A leucine in a short loop between two strands stood at the center of the binding site on the target, a bacterial DUF3892 domain-containing protein. The binder was a 64-residue minibinder that met this site with two helices. All structures, and every judgment that a change strengthened, weakened or maintained binding, came from computation rather than measurement.

Target sequence: MTDSIEIKCINKGDRPNPHERITYVGGVNPNGSRWKLSQSEAIAGIESGKWSFYVTRGLRTVWVVVATSRYGNKYLKTEADGEQPDNLLSLPECP

Starting binder: MSAFDRFIYRLYKFLLKNNRRIIRFFQRLLRLTGGSARVRRAFRRYLRTIRAIQDYVEKNGLDQ

Predicted complex (target, then binder):
């Protein structure tokens, strides 16, 4: 069974490519403690079926998927919603 | 503002406050039921409904 987990924050690097900018994703557990995972750990969890990640914007829930760059590198993005900004990249920095 | 609009705005505010708790309730229910198809359908319906409420609020300027 796949757990659905809300991402509330990311950490970014100084890389020019969007998929290389995300270094970590994070959030808050129901007990109030924080969690943080590297991008590669989150991707592995999605691909194994262990986790399903989402972000919220008000009452909109947007699912996070694994995408592949033209060079074959995997990265996280939100599902396409036309020309709207990627909701994942707009999240605040994790502490 | 119409009576319907006032009701929708109150519902919108309630959902903004409680949405994360309601999502956690559905996730707990899915875990308890072993991934019941009925519970998954109810969860998807909830998510579509609250998105529609936000869309209505934005379209009609109720949050301004």
């Amino acid at each position: 069974m796949t757990d659905s987990i809300e991402i509330k924050c990311i950490n970014k690097g100084d890389r020019p490519n969007p998929h290389e900018r995300i270094t970590y994703v994070g959030g808050v557990n129901p007990n109030g403690s924080r969690w943080k995972l590297s991008q590669s750990e989150a991707i592995a969890g999605i691909e194994s079926g262990k986790w399903s990640f989402y972000v919220t914007r008000g009452l909109r829930t947007v699912w996070v998927v694994v995408a592949t760059s033209r060079y074959g590198n995997k990265y996280l993005k939100t599902e396409a919603d036309g020309e709207q900004p990627d909701n994942l990249l707009s999240l605040p920095e994790c502490p | 503002m119409s009576a319907f609009d006032r009701f929708i705005y109150r519902l919108y505010k309630f959902l903004l406050k409680n949405n994360r708790r309601i999502i956690r309730f559905f996730q707990r229910l899915l875990r308890l039921t072993g991934g019941s198809a009925r519970v998954r359908r109810a969860f998807r319906r909830y998510l579509r409904t609250i998105r529609a409420i936000q869309d209505y609020v934005e379209k009609n300027g109720l949050d301004q």

Initially, binder Tyr12, Leu15, Leu16 and Asn19 in the first helix and Ile50 and Gln54 in the second surrounded target Leu59. Binder Asp55 and Glu58 formed salt bridges with target Arg60, while binder Arg20 and Arg31 paired with target Glu6 and Asp3, respectively. This sequence served as the first working design.

The first candidate carried Asn19→Gln + Leu47→Pro. Asn19 had rested against target Leu59, and Leu47 had grazed target Thr61 and Trp63. Predicted affinity was far lower. No reliable pose emerged, plausibly because proline disrupted the second helix, although the two replacements were not separated.

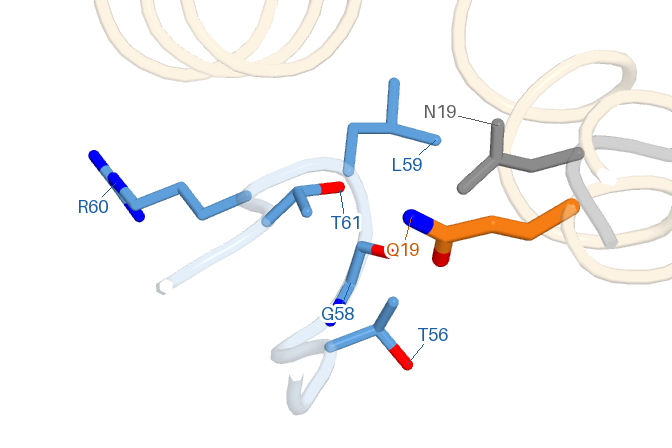
Asn19→Gln is overlaid on the earlier pose near target Gly58, Leu59 and Thr61, with the old side chain gray, the new one orange and target residues blue. Here and below, any dashes link polar atoms that lie close in one sampled model; the text follows the consensus of the predictions, so the two can differ.

Gly34→Lys + Thr49→Ile + Ile50→Ala altered a loop glycine that brushed target Met1, a threonine without a steady partner, and an isoleucine packed against target Leu59. The combination was computed to be favorable and became the working design. Lys34 and Ile49 made no lasting target contact, and Ala50 only skimmed Leu59. Elsewhere, binder Asn19 gained a hydrogen bond to the target Gly58 backbone, Leu47 settled on target Thr61, and Arg51 paired with target Asp81. The smaller alanine may have let the helices seat differently.

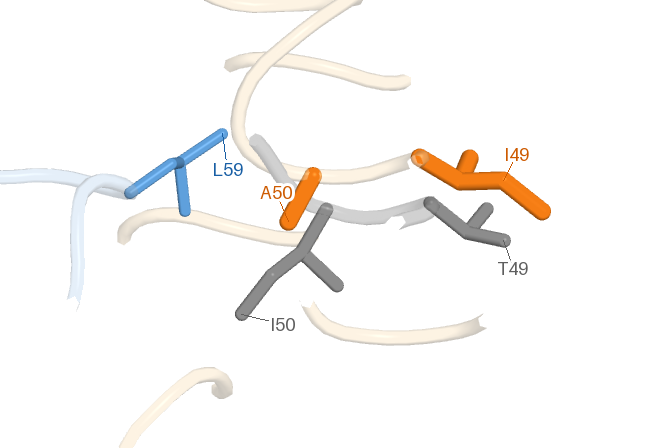
Ile50→Ala + Thr49→Ile is shown with target Leu59.

Arg20→Asn + Ile23→Val shortened the partners of target Glu6 and Tyr54, respectively. By the model, this candidate was much less likely to bind. It could not be placed with confidence, perhaps because asparagine lacked the charge for a salt bridge and valine offered the tyrosine less surface.

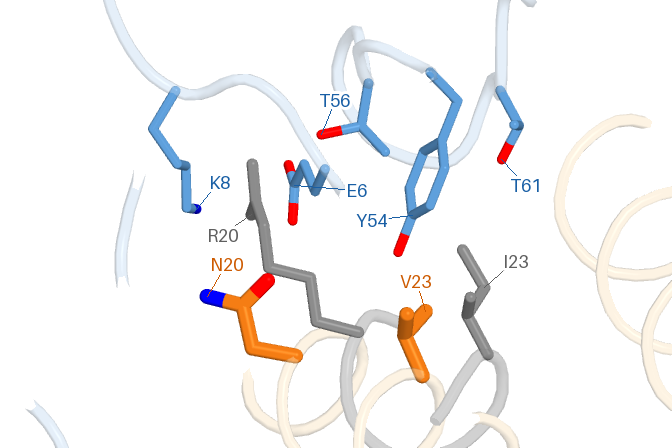
Arg20→Asn + Ile23→Val is shown with target Glu6, Lys8 and Tyr54.

In Leu16→Phe + Asn19→Arg + Leu30→Phe, the first two positions had contacted target Gly58 and Leu59, and the third had lightly touched target Met1. The set was predicted to be severely damaging. The binding geometry became uncertain, possibly because larger side chains crowded the target loop.

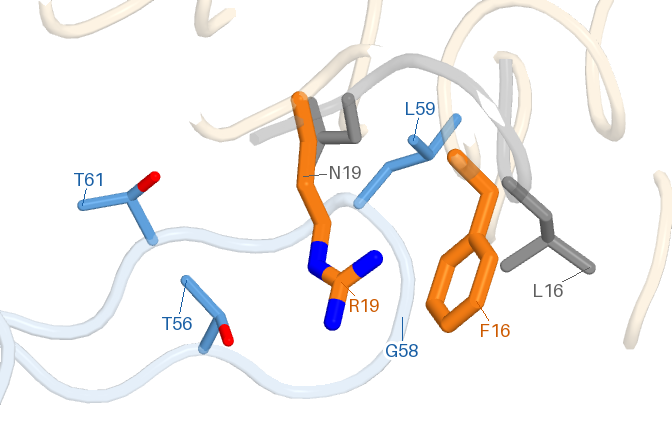
Leu16→Phe + Asn19→Arg appears beside target Gly58 and Leu59.

Arg20→Tyr + Asp55→Arg changed the residues that paired with target Glu6 and Arg60. Predicted affinity was much lower, and no dependable complex formed in the model. Removing a salt bridge from each helix at once was a likely cause.

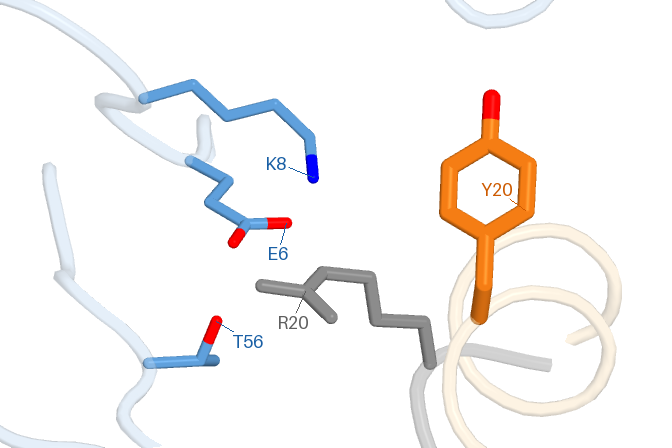
Arg20→Tyr is shown with target Glu6, Lys8 and Thr56.

The next candidate, Arg20→Lys + Arg24→His, replaced the arginines lying against target Glu6 and Pro30. It was computed to be unfavorable. Lys20 merely grazed target Tyr54, His24 brushed target Ser4 and Tyr54, and the salt bridges to target Glu6 and Asp3 both disappeared. Positive charge alone seemed insufficient at position 20, where the reach and broad guanidinium group of arginine may have mattered.

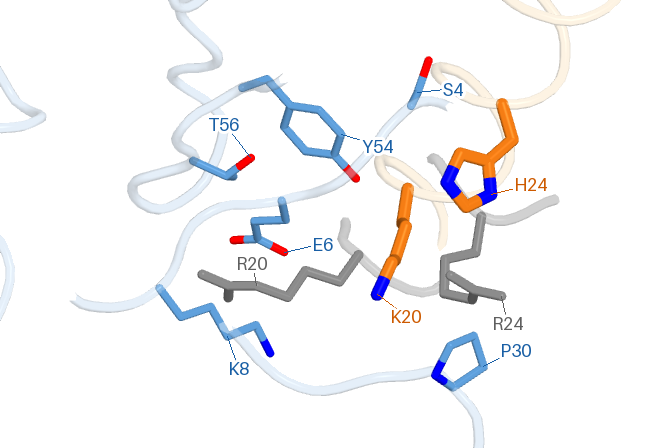
Arg20→Lys + Arg24→His appears with target Ser4, Glu6, Pro30 and Tyr54.

Asn19→Tyr + Leu30→Phe exchanged the asparagine bonded to target Gly58 and the leucine near target Met1 for aromatic residues. The model rated binding less likely. Tyr19 packed against and hydrogen-bonded to target Glu6 and Thr56, while Phe30 had no steady partner. The pose shifted and binder Arg51 lost target Asp81, suggesting that accommodating tyrosine came at a cost to the other helix.

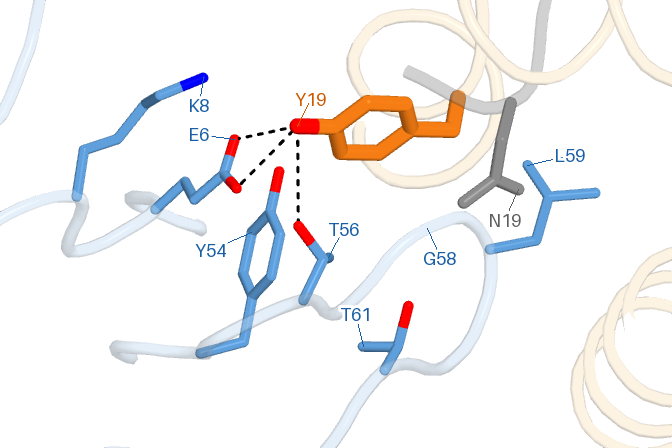
Asn19→Tyr is shown among target Glu6, Thr56, Gly58 and Leu59.

Leu16→Arg + Arg51→Gln replaced a leucine covering target Gly58 and Leu59 and an arginine that engaged target Asp81 and the Thr61 backbone. Predicted affinity was lower. Arg16 kept the loop packing, but Gln51 only lay against target Arg60, and binder Asn19 lost its backbone hydrogen bond. The missing polar links probably contributed, since neutral glutamine could not form a salt bridge.

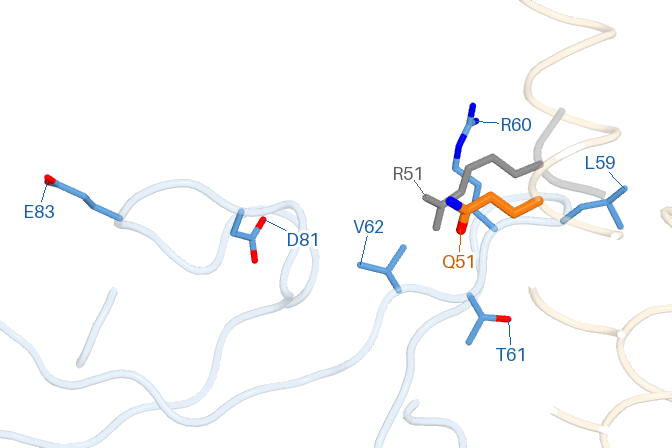
Arg51→Gln appears with target Arg60, Thr61 and Asp81.

Leu15→Val + Gln27→Phe + Ile53→Arg involved both helices. Leu15 had packed against target Leu59, Ile53 had just reached it, and Gln27 had hydrogen-bonded to target Ser4 and Tyr54. The result was computed to be highly unfavorable. No trustworthy pose was available to explain it, though thinner packing and a new charge beside Leu59 were possible causes.

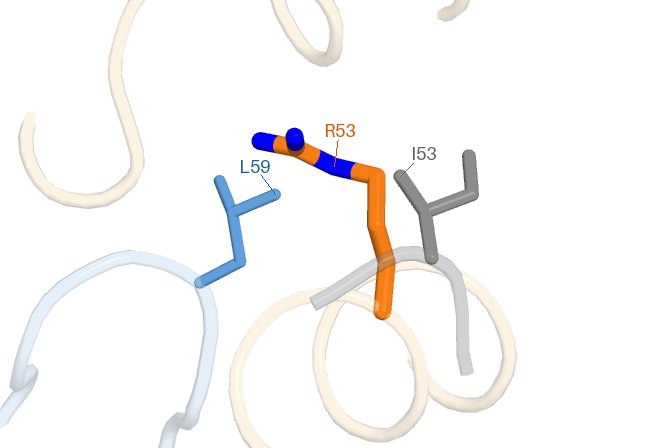
Ile53→Arg is overlaid on the earlier pose beside target Leu59.

With Leu30→Met + Asp55→Arg, the affected contacts were a faint one to target Met1 and a salt bridge to target Arg60. The pair was predicted to be damaging. Met30 found no stable partner, and Arg55 scarcely reached target Glu83. Binder Ile23 gained packing on target Thr61, but links to target Asp3 and the Gly58 backbone were lost. Reversing the charge beside Arg60 may have prompted this rearrangement.

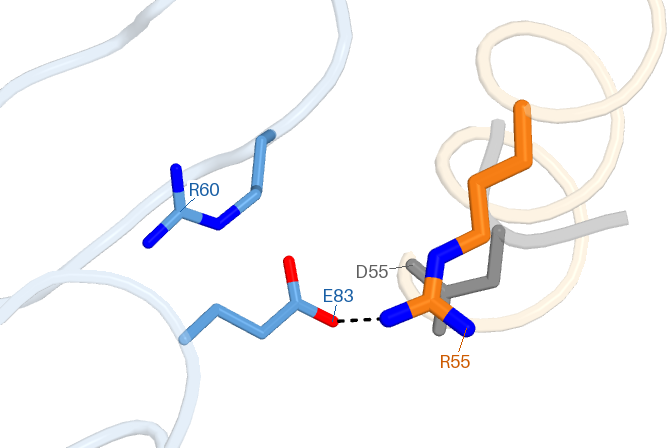
Asp55→Arg is shown with target Arg60 and Glu83.

Leu16→Tyr + Leu30→Tyr + Asp55→Trp placed rings at positions that had faced target Gly58 and Leu59, Met1, and Arg60, respectively. Binding was far less likely, by the model, which found no convincing arrangement. Added bulk at the loop and the removal of a salt bridge could both have contributed.

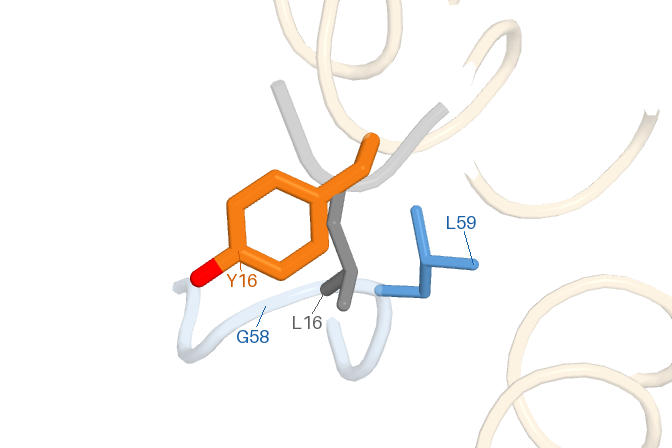
Leu16→Tyr appears beside target Gly58 and Leu59.

Tyr12→Gln + Arg20→Met + Arg51→Tyr changed a ring resting on target Leu59 and the arginines paired with target Glu6 and Asp81. Predicted affinity dropped sharply. The pose was unresolved, but none of the new side chains carried a charge to complement those acids, which probably accounted for part of the loss.

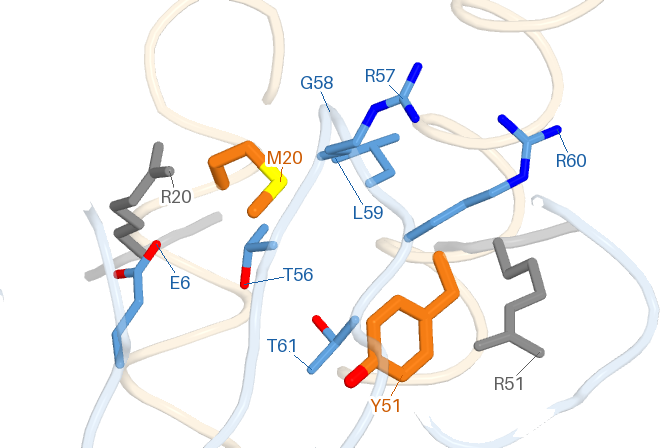
Arg51→Tyr + Arg20→Met is overlaid on the earlier pose near target Glu6, Arg60 and Thr61.

Asn19→His + Gln27→Leu replaced two amides, one hydrogen-bonded to target Gly58 and the other to target Ser4 and Tyr54. This candidate was predicted to be strongly advantageous and became the working design. His19 stayed against target Leu59 and hydrogen-bonded to target Thr61, while Leu27 packed against Ser4 and Tyr54. Binder Arg20 and Ile23 added packing on target Thr56 and Thr61, respectively, although Arg24 left target Pro30. A compact polar ring may have suited the loop, and an aliphatic side chain the strand surface, but neither was tested alone.

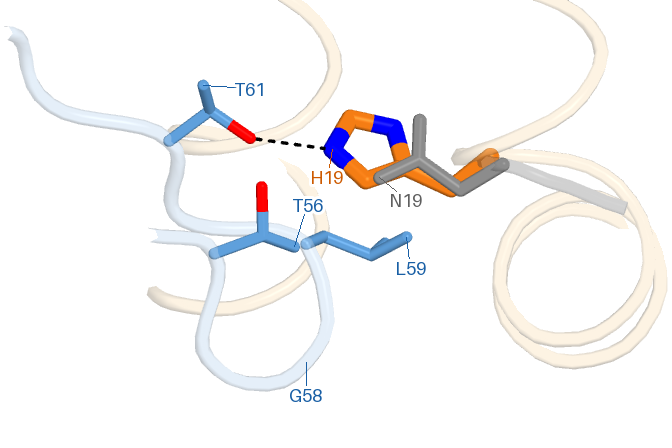
Asn19→His is shown with target Thr56, Gly58, Leu59 and Thr61.

Asp55→Arg + Glu58→Asp altered both acidic partners of target Arg60. The change was predicted to be tolerated, with no clear gain, so the working design was retained. Asp58 maintained a salt bridge to Arg60, which Arg55 hardly touched. Binder Ile53 took up packing on target Leu59 as Gln54 gave it up, and Arg51 lost target Asp81. One acid beside Arg60 apparently sufficed in this background.

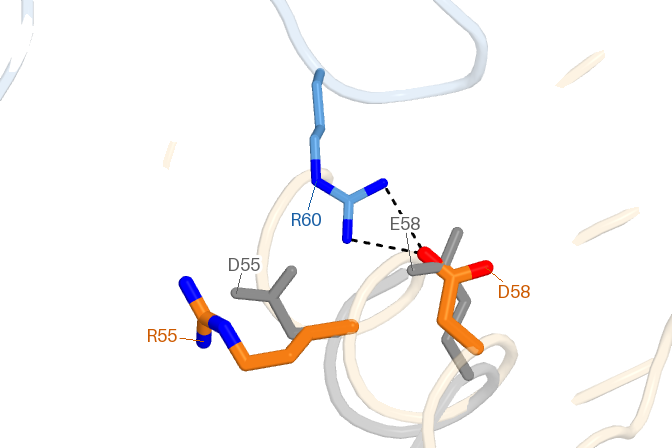
Asp55→Arg + Glu58→Asp appears with target Arg60.

In Leu15→Phe + Ala50→Tyr + Glu58→Ser, the leucine had packed against target Leu59, the alanine had skimmed it, and the glutamate had paired with target Arg60. The combination was computed to be very unfavorable. It yielded no credible pose, perhaps because two rings overfilled the space around Leu59 while serine removed a salt bridge.

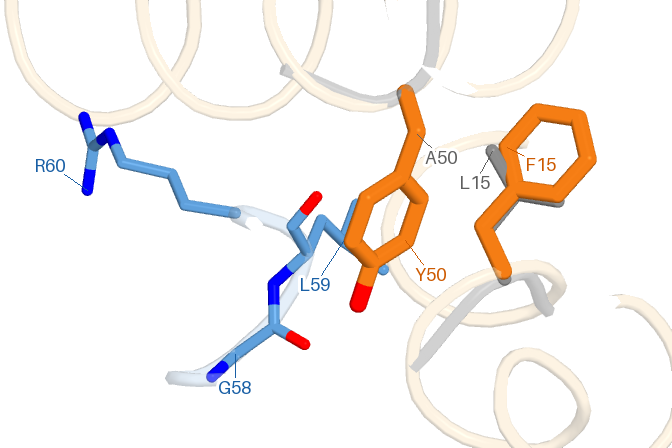
Ala50→Tyr + Leu15→Phe is overlaid on the earlier pose near target Gly58, Leu59 and Arg60.

Ile23→Lys + Ala50→Val + Asp55→Glu changed the isoleucine lying on target Tyr54 and Thr61, the alanine near target Leu59, and a partner of target Arg60. Predicted affinity was far lower, and the binder's placement was uncertain. Burying a charge at position 23 seemed the likeliest cause, as the other replacements were chemically milder.

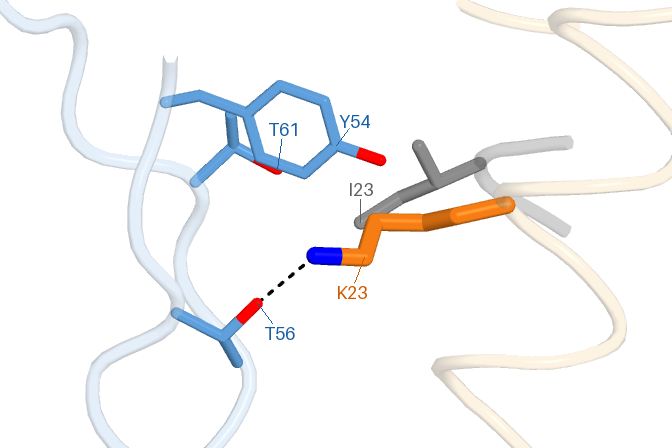
Ile23→Lys is shown with target Tyr54, Thr56 and Thr61.

The best design overall carried Asn19→His + Gln27→Leu + Gly34→Lys + Thr49→Ile + Ile50→Ala. Its interface was modelled with confidence, and its predicted affinity was far higher than that of the starting binder.

Final binder: MSAFDRFIYRLYKFLLKNHRRIIRFFLRLLRLTKGSARVRRAFRRYLRIARAIQDYVEKNGLDQ

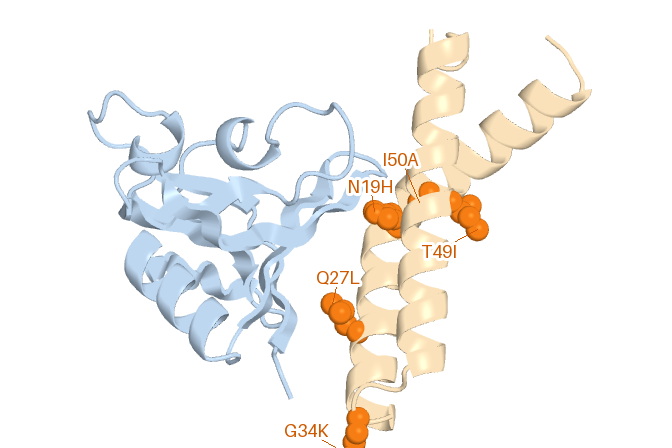
The whole final complex is shown with the target pale blue, the binder pale orange and side chains that differ from the start as orange spheres.

Taken together, the predictions favored enclosing target Leu59 with binder Tyr12, Leu15, Leu16, His19 and Gln54, with a small residue at position 50. His19 and Gln54 also supplied hydrogen bonds to target Thr61 and the Leu59 backbone. Along the strands, the preferred surface was nonpolar, with binder Ile23, Leu27, Phe43 and Leu47 covering target Ser4, Tyr54, Thr61 and Trp63. Around it, the favored charges were arginines at binder positions 20, 31 and 51 for target Glu6, Asp3 and Asp81, and acids at 55 and 58 for target Arg60, with the acid at 55 dispensable in one background. Because replacements were always combined, individual preferences remained inferences. Within that limit, the predictions argued against replacing binder Arg20, crowding the target loop with larger aromatic residues, placing a charge at position 23, or introducing proline into the second helix.